Student: The target is a bacterial helix-turn-helix domain-containing protein: MQTQRDPDYYDRLIDEKEAASYLCYSVRALQNWRVRGGGPLFIKVSGRSVRYTRRDLQQWIADKRVANTGAALS

The starting antibody Fv, numbered sequentially along each chain, is: VH: QVQLQESGPGLVKPSQTLSLTCSFSGFSFSTDKVGVGWIRQPSGKGLEWLAYIFWDDTKFYNPSLKSRLTISKDTSKNQVSLKITSVTAADTAVYFCARGGSFFFRYWGQGTLVTVSS VL: DIQMTQSTSSLSASVGDRVTITCRASQRLYNYLAWYQQKPGKAVKLLIYYASILQSGVPSRFSGSGSGTDYTLTISSLQQEDFATYFCQQYKHFLLTFGQGTKLEIK

Predicted starting complex, target first:
Amino acid sequence: MQTQRDPDYYDRLIDEKEAASYLCYSVRALQNWRVRGGGPLFIKVSGRSVRYTRRDLQQWIADKRVANTGAALS
Amino acid sequence: QVQLQESGPGLVKPSQTLSLTCSFSGFSFSTDKVGVGWIRQPSGKGLEWLAYIFWDDTKFYNPSLKSRLTISKDTSKNQVSLKITSVTAADTAVYFCARGGSFFFRYWGQGTLVTVSS
Amino acid sequence: DIQMTQSTSSLSASVGDRVTITCRASQRLYNYLAWYQQKPGKAVKLLIYYASILQSGVPSRFSGSGSGTDYTLTISSLQQEDFATYFCQQYKHFLLTFGQGTKLEIK
Repeated sequence: MQTQRDPDYYDRLIDEKEAASYLCYSVRALQNWRVRGGGPLFIKVSGRSVRYTRRDLQQWIADKRVANTGAALS
Repeated sequence: QVQLQESGPGLVKPSQTLSLTCSFSGFSFSTDKVGVGWIRQPSGKGLEWLAYIFWDDTKFYNPSLKSRLTISKDTSKNQVSLKITSVTAADTAVYFCARGGSFFFRYWGQGTLVTVSS
Repeated sequence: DIQMTQSTSSLSASVGDRVTITCRASQRLYNYLAWYQQKPGKAVKLLIYYASILQSGVPSRFSGSGSGTDYTLTISSLQQEDFATYFCQQYKHFLLTFGQGTKLEIK
């Protein structure tokens, strides 16, 4: 039986714990990337809180799958 | 079936506080990780986003209006409220509430007209 | 602030026409763009999100495309019920902004 897909699954806001779990990285890894750059896009909320979307996480993963150093089109 | 309905005072005098309520059904903040936002449309003009509140009480405000806006939710009543202080004629508009799981809006109410007039 | 421009405010077309509505952003959106349909006296309806994903229940004659700062909504064969105003909206930044709208009128 095929379960009906949740239409908001990829686009809803998730916290950094859920984002880290989704990526199979630590929360510390996400925190480091927010300081250094090179990580997934995130949304700042008031204070020190951040949110992610699975859409952004998937796009970040997809960008990393390009291993061809000779891709002139990129 | 997701439904949202706006209610408001219809007419408000300048300098008063405009209070709006969004009553919704077909979802709940207690079971659904979604947000409800407010958008307005002055007559003959485009849409202007005002505020957004999420299930976890995270809030976002349009910075140009932030000092005048307060958004809140009542999870047990399936309601979201918006207050706009110190209204002027520029606040005359149709006010919509809308639901999304992100920063776009999957479901909208039909809107309620608010006129600011002495 | 990300400003959204719909260069055409009004567009005339006939039933059966292919219609394209454009939307330009002042900054790159990374496909964080939605399209809405507004008819007088009716709730606003989401058509497209993430630039090209069709909302459930929206007819397949609607499609979205574009990237970077330039996005389009296409109606492949215009129907009587499609005469409405169409808005784009960016959600790349939390200050959500809309284009000013394109009114699609019967010719």

All structures and outcomes here are computed predictions, not measurements.

The first mutant changes L:tyrosine 50 to tryptophan, where the tyrosine rests against target Arg55. True or false: this would cost some binding.

Tutor: False; predicted binding is retained. Tryptophan also lies against target Arg55, so either ring seems to serve. The parent sequence stays.

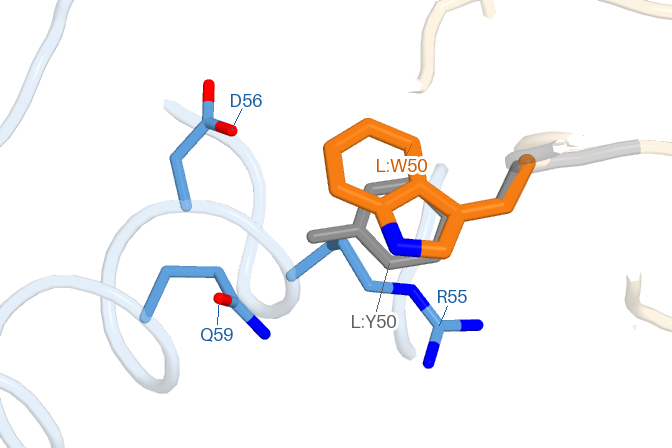
L:tyrosine 50 (gray) to tryptophan (orange), with target Arg55, Asp56 and Gln59 (blue). Each close-up shows one of several predicted models, with close polar atoms joined by dashes; the text counts only contacts that most of the models share.

Student: Should I prioritize H:glycine 101 to histidine? This CDR-H3 glycine only grazes target Asp8, Asp11, Arg12 and Leu13.

Tutor: No, deprioritize it; predicted binding falls. Histidine hydrogen-bonds to target Asp8 and touches Arg12, but H:Phe60 loses target Val45. Added bulk here may shift the binder's seating.

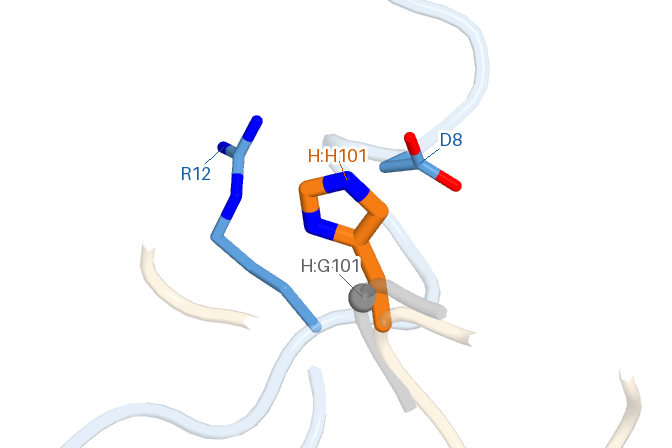
H:glycine 101 to histidine, with target Asp8 and Arg12.

Student: H:Lys33 in CDR-H1 brushes target Arg12, and H:Phe60 in CDR-H2 covers target Ile43 and Val45. Does H:lysine 33 to arginine with H:phenylalanine 60 to isoleucine render the binder less effective?

Tutor: No; it is predicted to be about equally effective, and neither is kept. H:Arg33 bonds through its backbone to target Arg12 and forms a salt bridge with Glu18, while H:Ile60 reaches only target Val45. A gain and a loss may cancel.

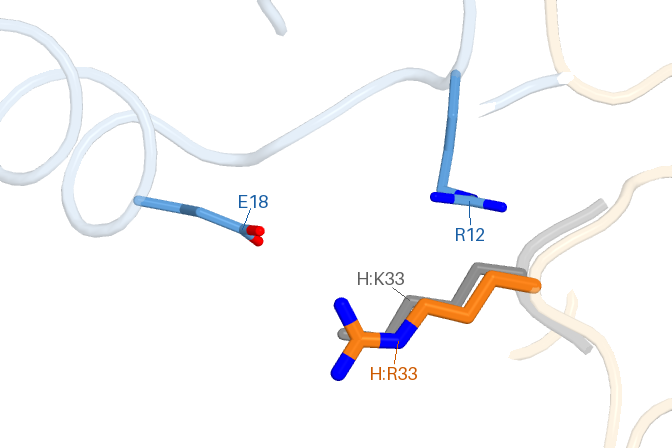
H:lysine 33 to arginine, with target Arg12 and Glu18.

Student: Should H:serine 102 to aspartate with H:phenylalanine 103 to leucine go into the affinity-maturation round? In CDR-H3, the serine hydrogen-bonds to target Asp11's backbone, and the phenylalanine meets target Leu13 and Ile43.

Tutor: No; the pair seems to undermine predicted binding. Its placement is too uncertain to read contacts from. Aspartate might be repelled by target Asp11, but this mutant cannot separate the replacements.

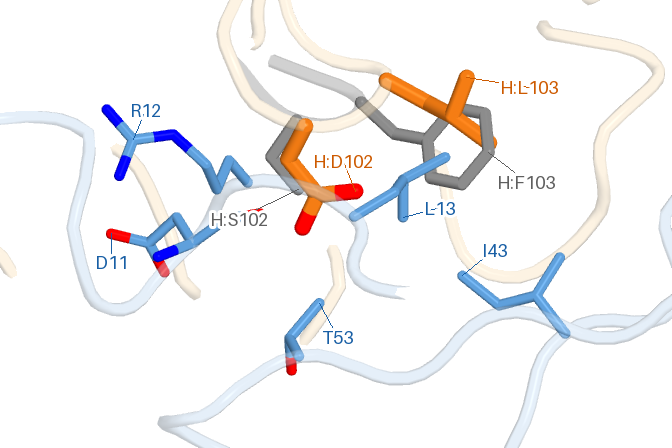
H:serine 102 to aspartate and H:phenylalanine 103 to leucine, with target Asp11, Leu13 and Ile43.

Student: Would H:serine 102 to glycine, removing the side chain that bonds to target Asp11, be a gain or a loss?

Tutor: A large predicted gain, and this becomes the parent sequence. Glycine hardly meets target Asp11, but H:Asp32 gains a backbone hydrogen bond to target Arg12, and H:Val34 settles against target Asp8. A smaller, more flexible residue probably lets the neighboring loops sit better.

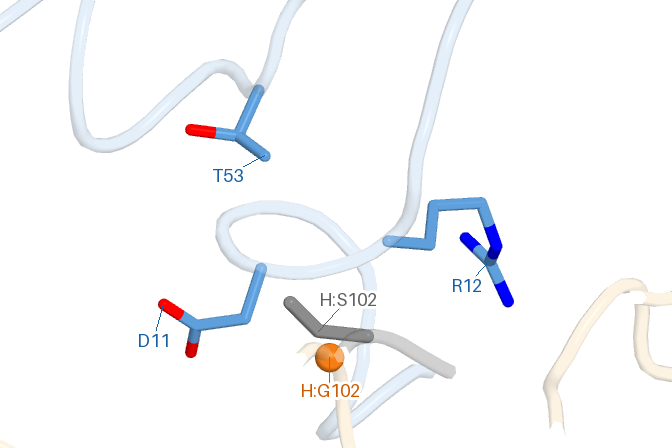
H:serine 102 to glycine, with target Asp11, Arg12 and Thr53.

Student: H:Gly100 skims target Asp8, while L:Phe94 in CDR-L3 has no stable contact. True or false: H:glycine 100 to arginine with L:phenylalanine 94 to glutamine would cost binding.

Tutor: True, much of the predicted binding is lost. L:Gln94 reaches target Ile43, but H:Arg100 makes only glancing contacts, and those just gained by H:Asp32 and H:Val34 disappear. Arginine may crowd the loop, though either replacement could be responsible.

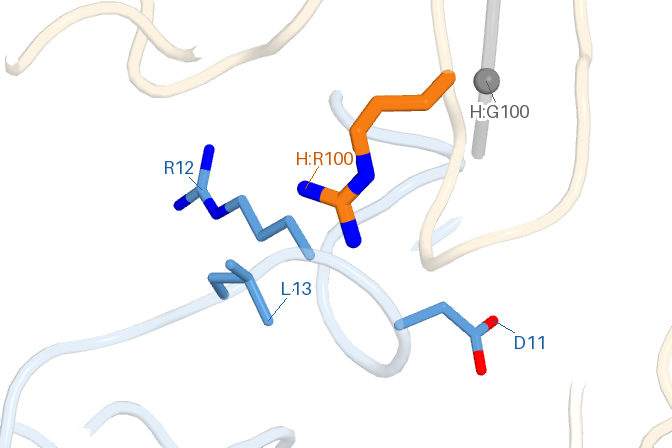
H:glycine 100 to arginine, with target Asp11, Arg12 and Leu13.

Student: H:Arg106 in CDR-H3 lies against target Pro7, hydrogen-bonds to its backbone and forms a salt bridge with target Asp8. Should I prioritize H:arginine 106 to valine?

Tutor: No; predicted binding falls sharply. Valine merely touches target Asp8, and nearby contacts rearrange, leaving H:Arg99 close to the like charge of target Arg12. Arginine's reach and charge both appear to matter.

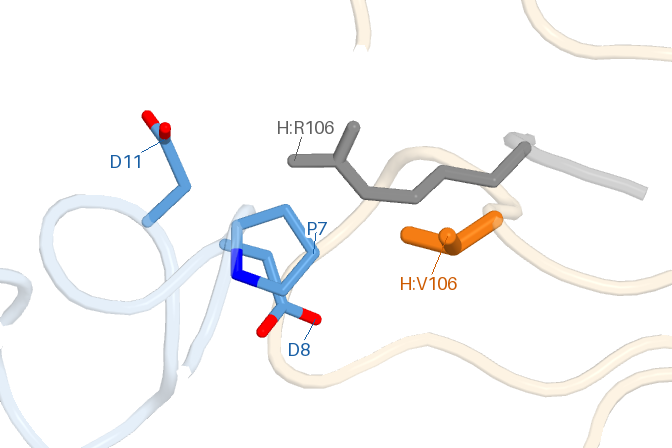
H:arginine 106 to valine, with target Pro7, Asp8 and Asp11.

Student: Does H:phenylalanine 104 to tyrosine with L:phenylalanine 94 to tyrosine make the binder less effective? The first ring rests on target Asp11; the second has no steady partner.

Tutor: No; modelled binding is about equal, so the parent sequence stays. H:Tyr104 adds a hydrogen bond to target Asp11, and L:Tyr94 remains unengaged. The H:Asp32 and H:Val34 contacts vanish, perhaps offsetting that bond.

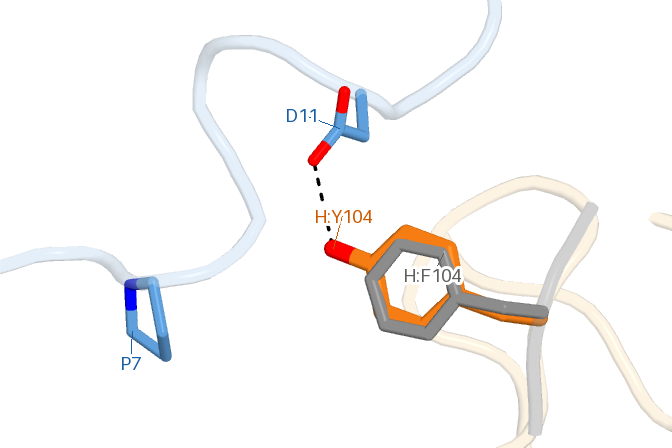
H:phenylalanine 104 to tyrosine, with target Pro7 and Asp11.

Student: Should H:valine 34 to arginine with H:arginine 106 to tyrosine enter affinity maturation? Both existing residues contact target Asp8, and H:Arg106 also holds target Pro7.

Tutor: No; they seem to weaken predicted binding. H:Arg34 forms salt bridges with target Asp6 and Asp8 but approaches the positive Arg12. H:Tyr106 hydrogen-bonds to target Asp8 without holding Pro7, and H:Arg99 loses its salt bridge to target Asp8. The new charge pairs apparently cannot make up for the old arrangement.

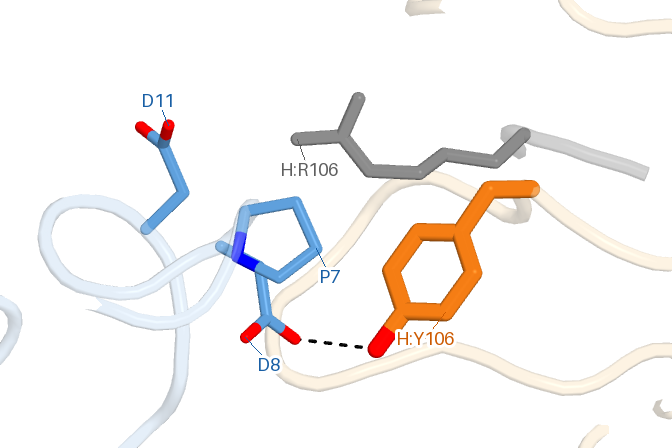
H:arginine 106 to tyrosine, with target Pro7, Asp8 and Asp11.

Student: Would H:phenylalanine 103 to leucine with L:phenylalanine 94 to arginine be a gain or a loss? H:Phe103 covers target Leu13 and Ile43, while L:Phe94 still lacks a partner.

Tutor: A predicted gain, and both join the parent sequence. H:Leu103 keeps target Leu13, while L:Arg94 lies on target Ile43 and hydrogen-bonds to the backbone of Lys44. L:Tyr50 loses a hydrogen bond to target Gln59. Arginine's reach to the target strand may help, but neither replacement is tested alone.

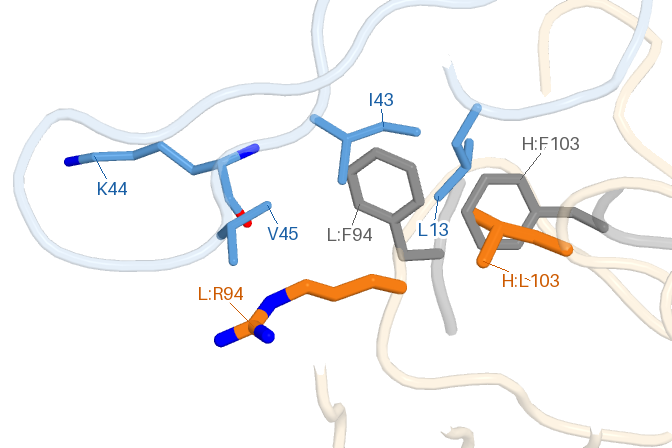
H:phenylalanine 103 to leucine and L:phenylalanine 94 to arginine, with target Leu13, Ile43 and Lys44.

Student: H:Thr31 makes no lasting contact, and H:Phe60 now rests on target Val45. True or false: H:threonine 31 to lysine with H:phenylalanine 60 to asparagine would cost binding.

Tutor: True, predicted binding is reduced. H:Lys31 finds no partner, and H:Asn60 scarcely reaches target Val45. Despite some new contacts elsewhere, a small polar residue probably covers this hydrophobic spot poorly, though the lysine could also contribute.

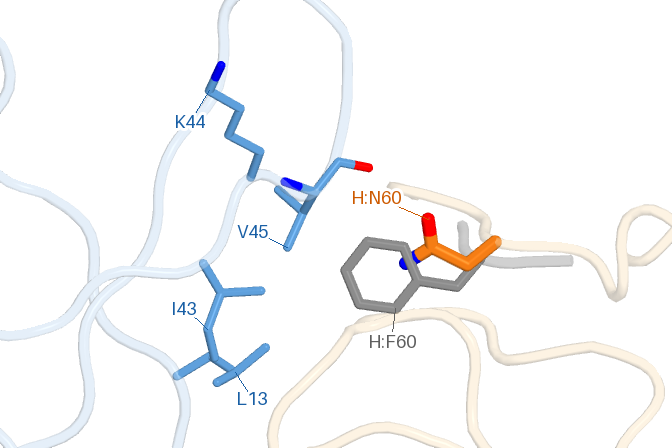
H:phenylalanine 60 to asparagine, with target Leu13, Ile43 and Val45.

Student: Should I prioritize L:tyrosine 32 to alanine with L:histidine 93 to asparagine? The CDR-L1 tyrosine touches target Arg55 and hydrogen-bonds to target Asp56; the histidine has no steady contact.

Tutor: Yes; predicted binding rises, and both enter the parent sequence. Neither new residue holds the target, but H:Leu103 takes over target Ile43 from L:Arg94, L:Tyr30 meets target Leu41, and L:Tyr49 meets target Asp11. H:Asp32 and H:Thr58 each lose a contact. Removing the ring may allow a better fit, though the contacts offer no clear explanation.

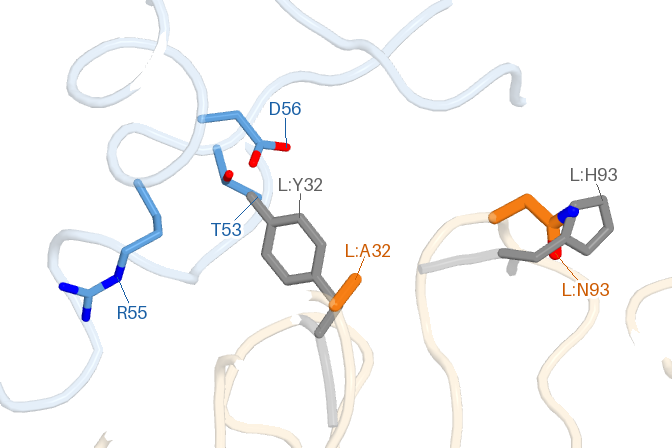
L:tyrosine 32 to alanine and L:histidine 93 to asparagine, with target Thr53, Arg55 and Asp56.

Student: H:Gly102 only brushes target Asp11 and Arg12. Does H:glycine 102 to arginine render the binder less effective?

Tutor: Yes, far less effective in the predictions. Arginine contacts target Asp11, Leu13 and Thr53 and forms a salt bridge with target Asp56, but H:Leu103 loses target Leu13 and Ile43. It seems to displace packing worth more than it adds.

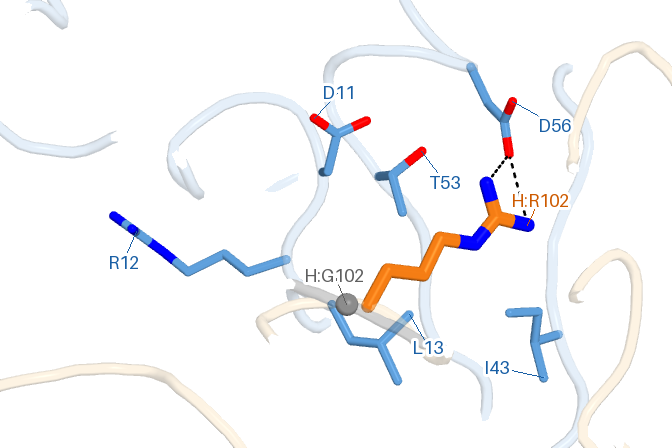
H:glycine 102 to arginine, with target Asp11, Leu13, Ile43, Thr53 and Asp56.

Student: Should H:valine 34 to arginine with H:glycine 102 to tyrosine go into the maturation round? The valine sits against target Asp8, and the glycine makes those same light contacts.

Tutor: No; they seem to undermine predicted binding severely. H:Arg34 again pairs with target Asp6 and Asp8 near Arg12. H:Tyr102 spreads over target Asp11, Leu13, Ile43 and Thr53, while H:Leu103 loses target Leu13. That fits crowding at H:102, although both replacements may hurt.

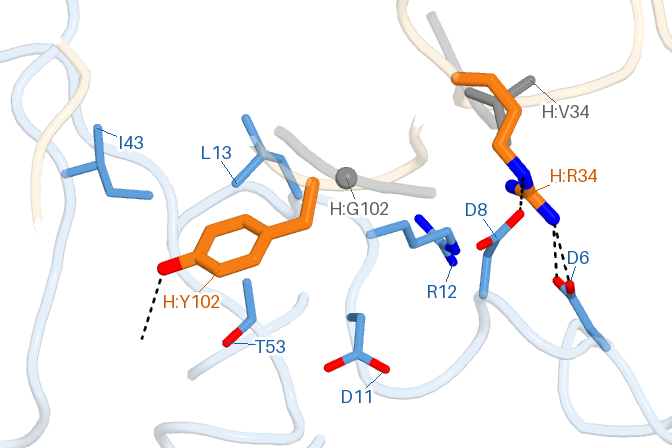
H:valine 34 to arginine and H:glycine 102 to tyrosine, with target Asp6, Asp8, Arg12 and Leu13.

Student: H:Leu103 contacts target Leu13 and Ile43, and L:Tyr50 in CDR-L2 contacts target Arg55. Would H:leucine 103 to tyrosine with L:tyrosine 50 to glutamate be a gain or a loss?

Tutor: A large predicted loss, with no reliable bound arrangement to explain it. Tyrosine may fit the hydrophobic patch poorly, or glutamate may be repelled by target Asp56, but both ideas are speculative.

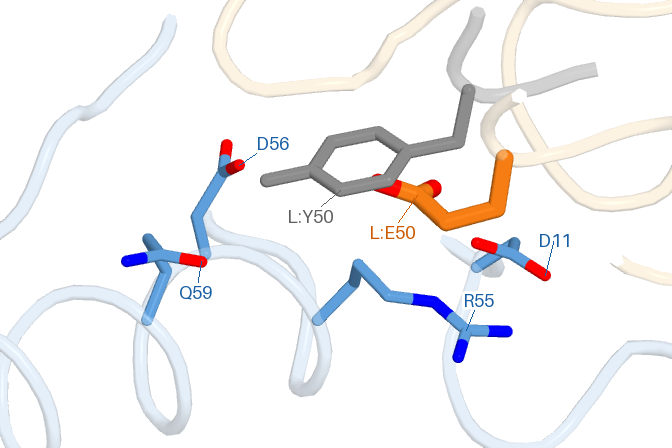
L:tyrosine 50 to glutamate, with target Asp11, Arg55, Asp56 and Gln59.

Student: Which sequence comes out best overall?

Tutor: The current parent sequence, predicted to bind far better than the start: VH: QVQLQESGPGLVKPSQTLSLTCSFSGFSFSTDKVGVGWIRQPSGKGLEWLAYIFWDDTKFYNPSLKSRLTISKDTSKNQVSLKITSVTAADTAVYFCARGGGLFFRYWGQGTLVTVSS VL: DIQMTQSTSSLSASVGDRVTITCRASQRLYNALAWYQQKPGKAVKLLIYYASILQSGVPSRFSGSGSGTDYTLTISSLQQEDFATYFCQQYKNRLLTFGQGTKLEIK

It carries H:serine 102 to glycine, H:phenylalanine 103 to leucine, L:tyrosine 32 to alanine, L:histidine 93 to asparagine and L:phenylalanine 94 to arginine, and its interface is modelled with confidence.

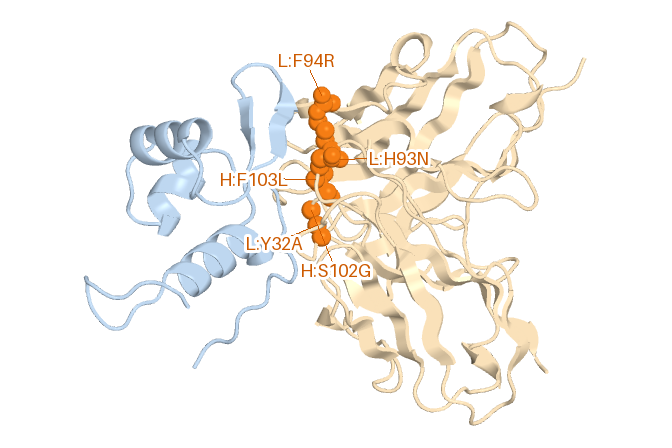
The final complex, with the target pale blue, the binder pale orange and the changed side chains as orange spheres.

Student: What does this target want from a binder?

Tutor: The predictions favor positive H:Arg99 and H:Arg106 at target Asp8, with H:Arg106 also holding target Pro7, and acidic H:Asp56 and polar H:Thr58 at target Arg51. They favor hydrophobic H:Phe54, H:Phe60 and H:Leu103 over target Leu13, Ile43 and Val45. Aromatic rings suit H:104 against target Asp11 and L:50 against target Arg55. Long L:Arg94, reaching the backbone of target Lys44, and small L:Ala32 are also favored, though each only as part of a pair.

Above all, they favor glycine at H:102, along with the glycines at H:101 and probably H:100. They argue against bulk in that stretch, against giving up H:Arg106 and, less certainly, against polar replacements over the hydrophobic patch, even when the mutant makes new contacts.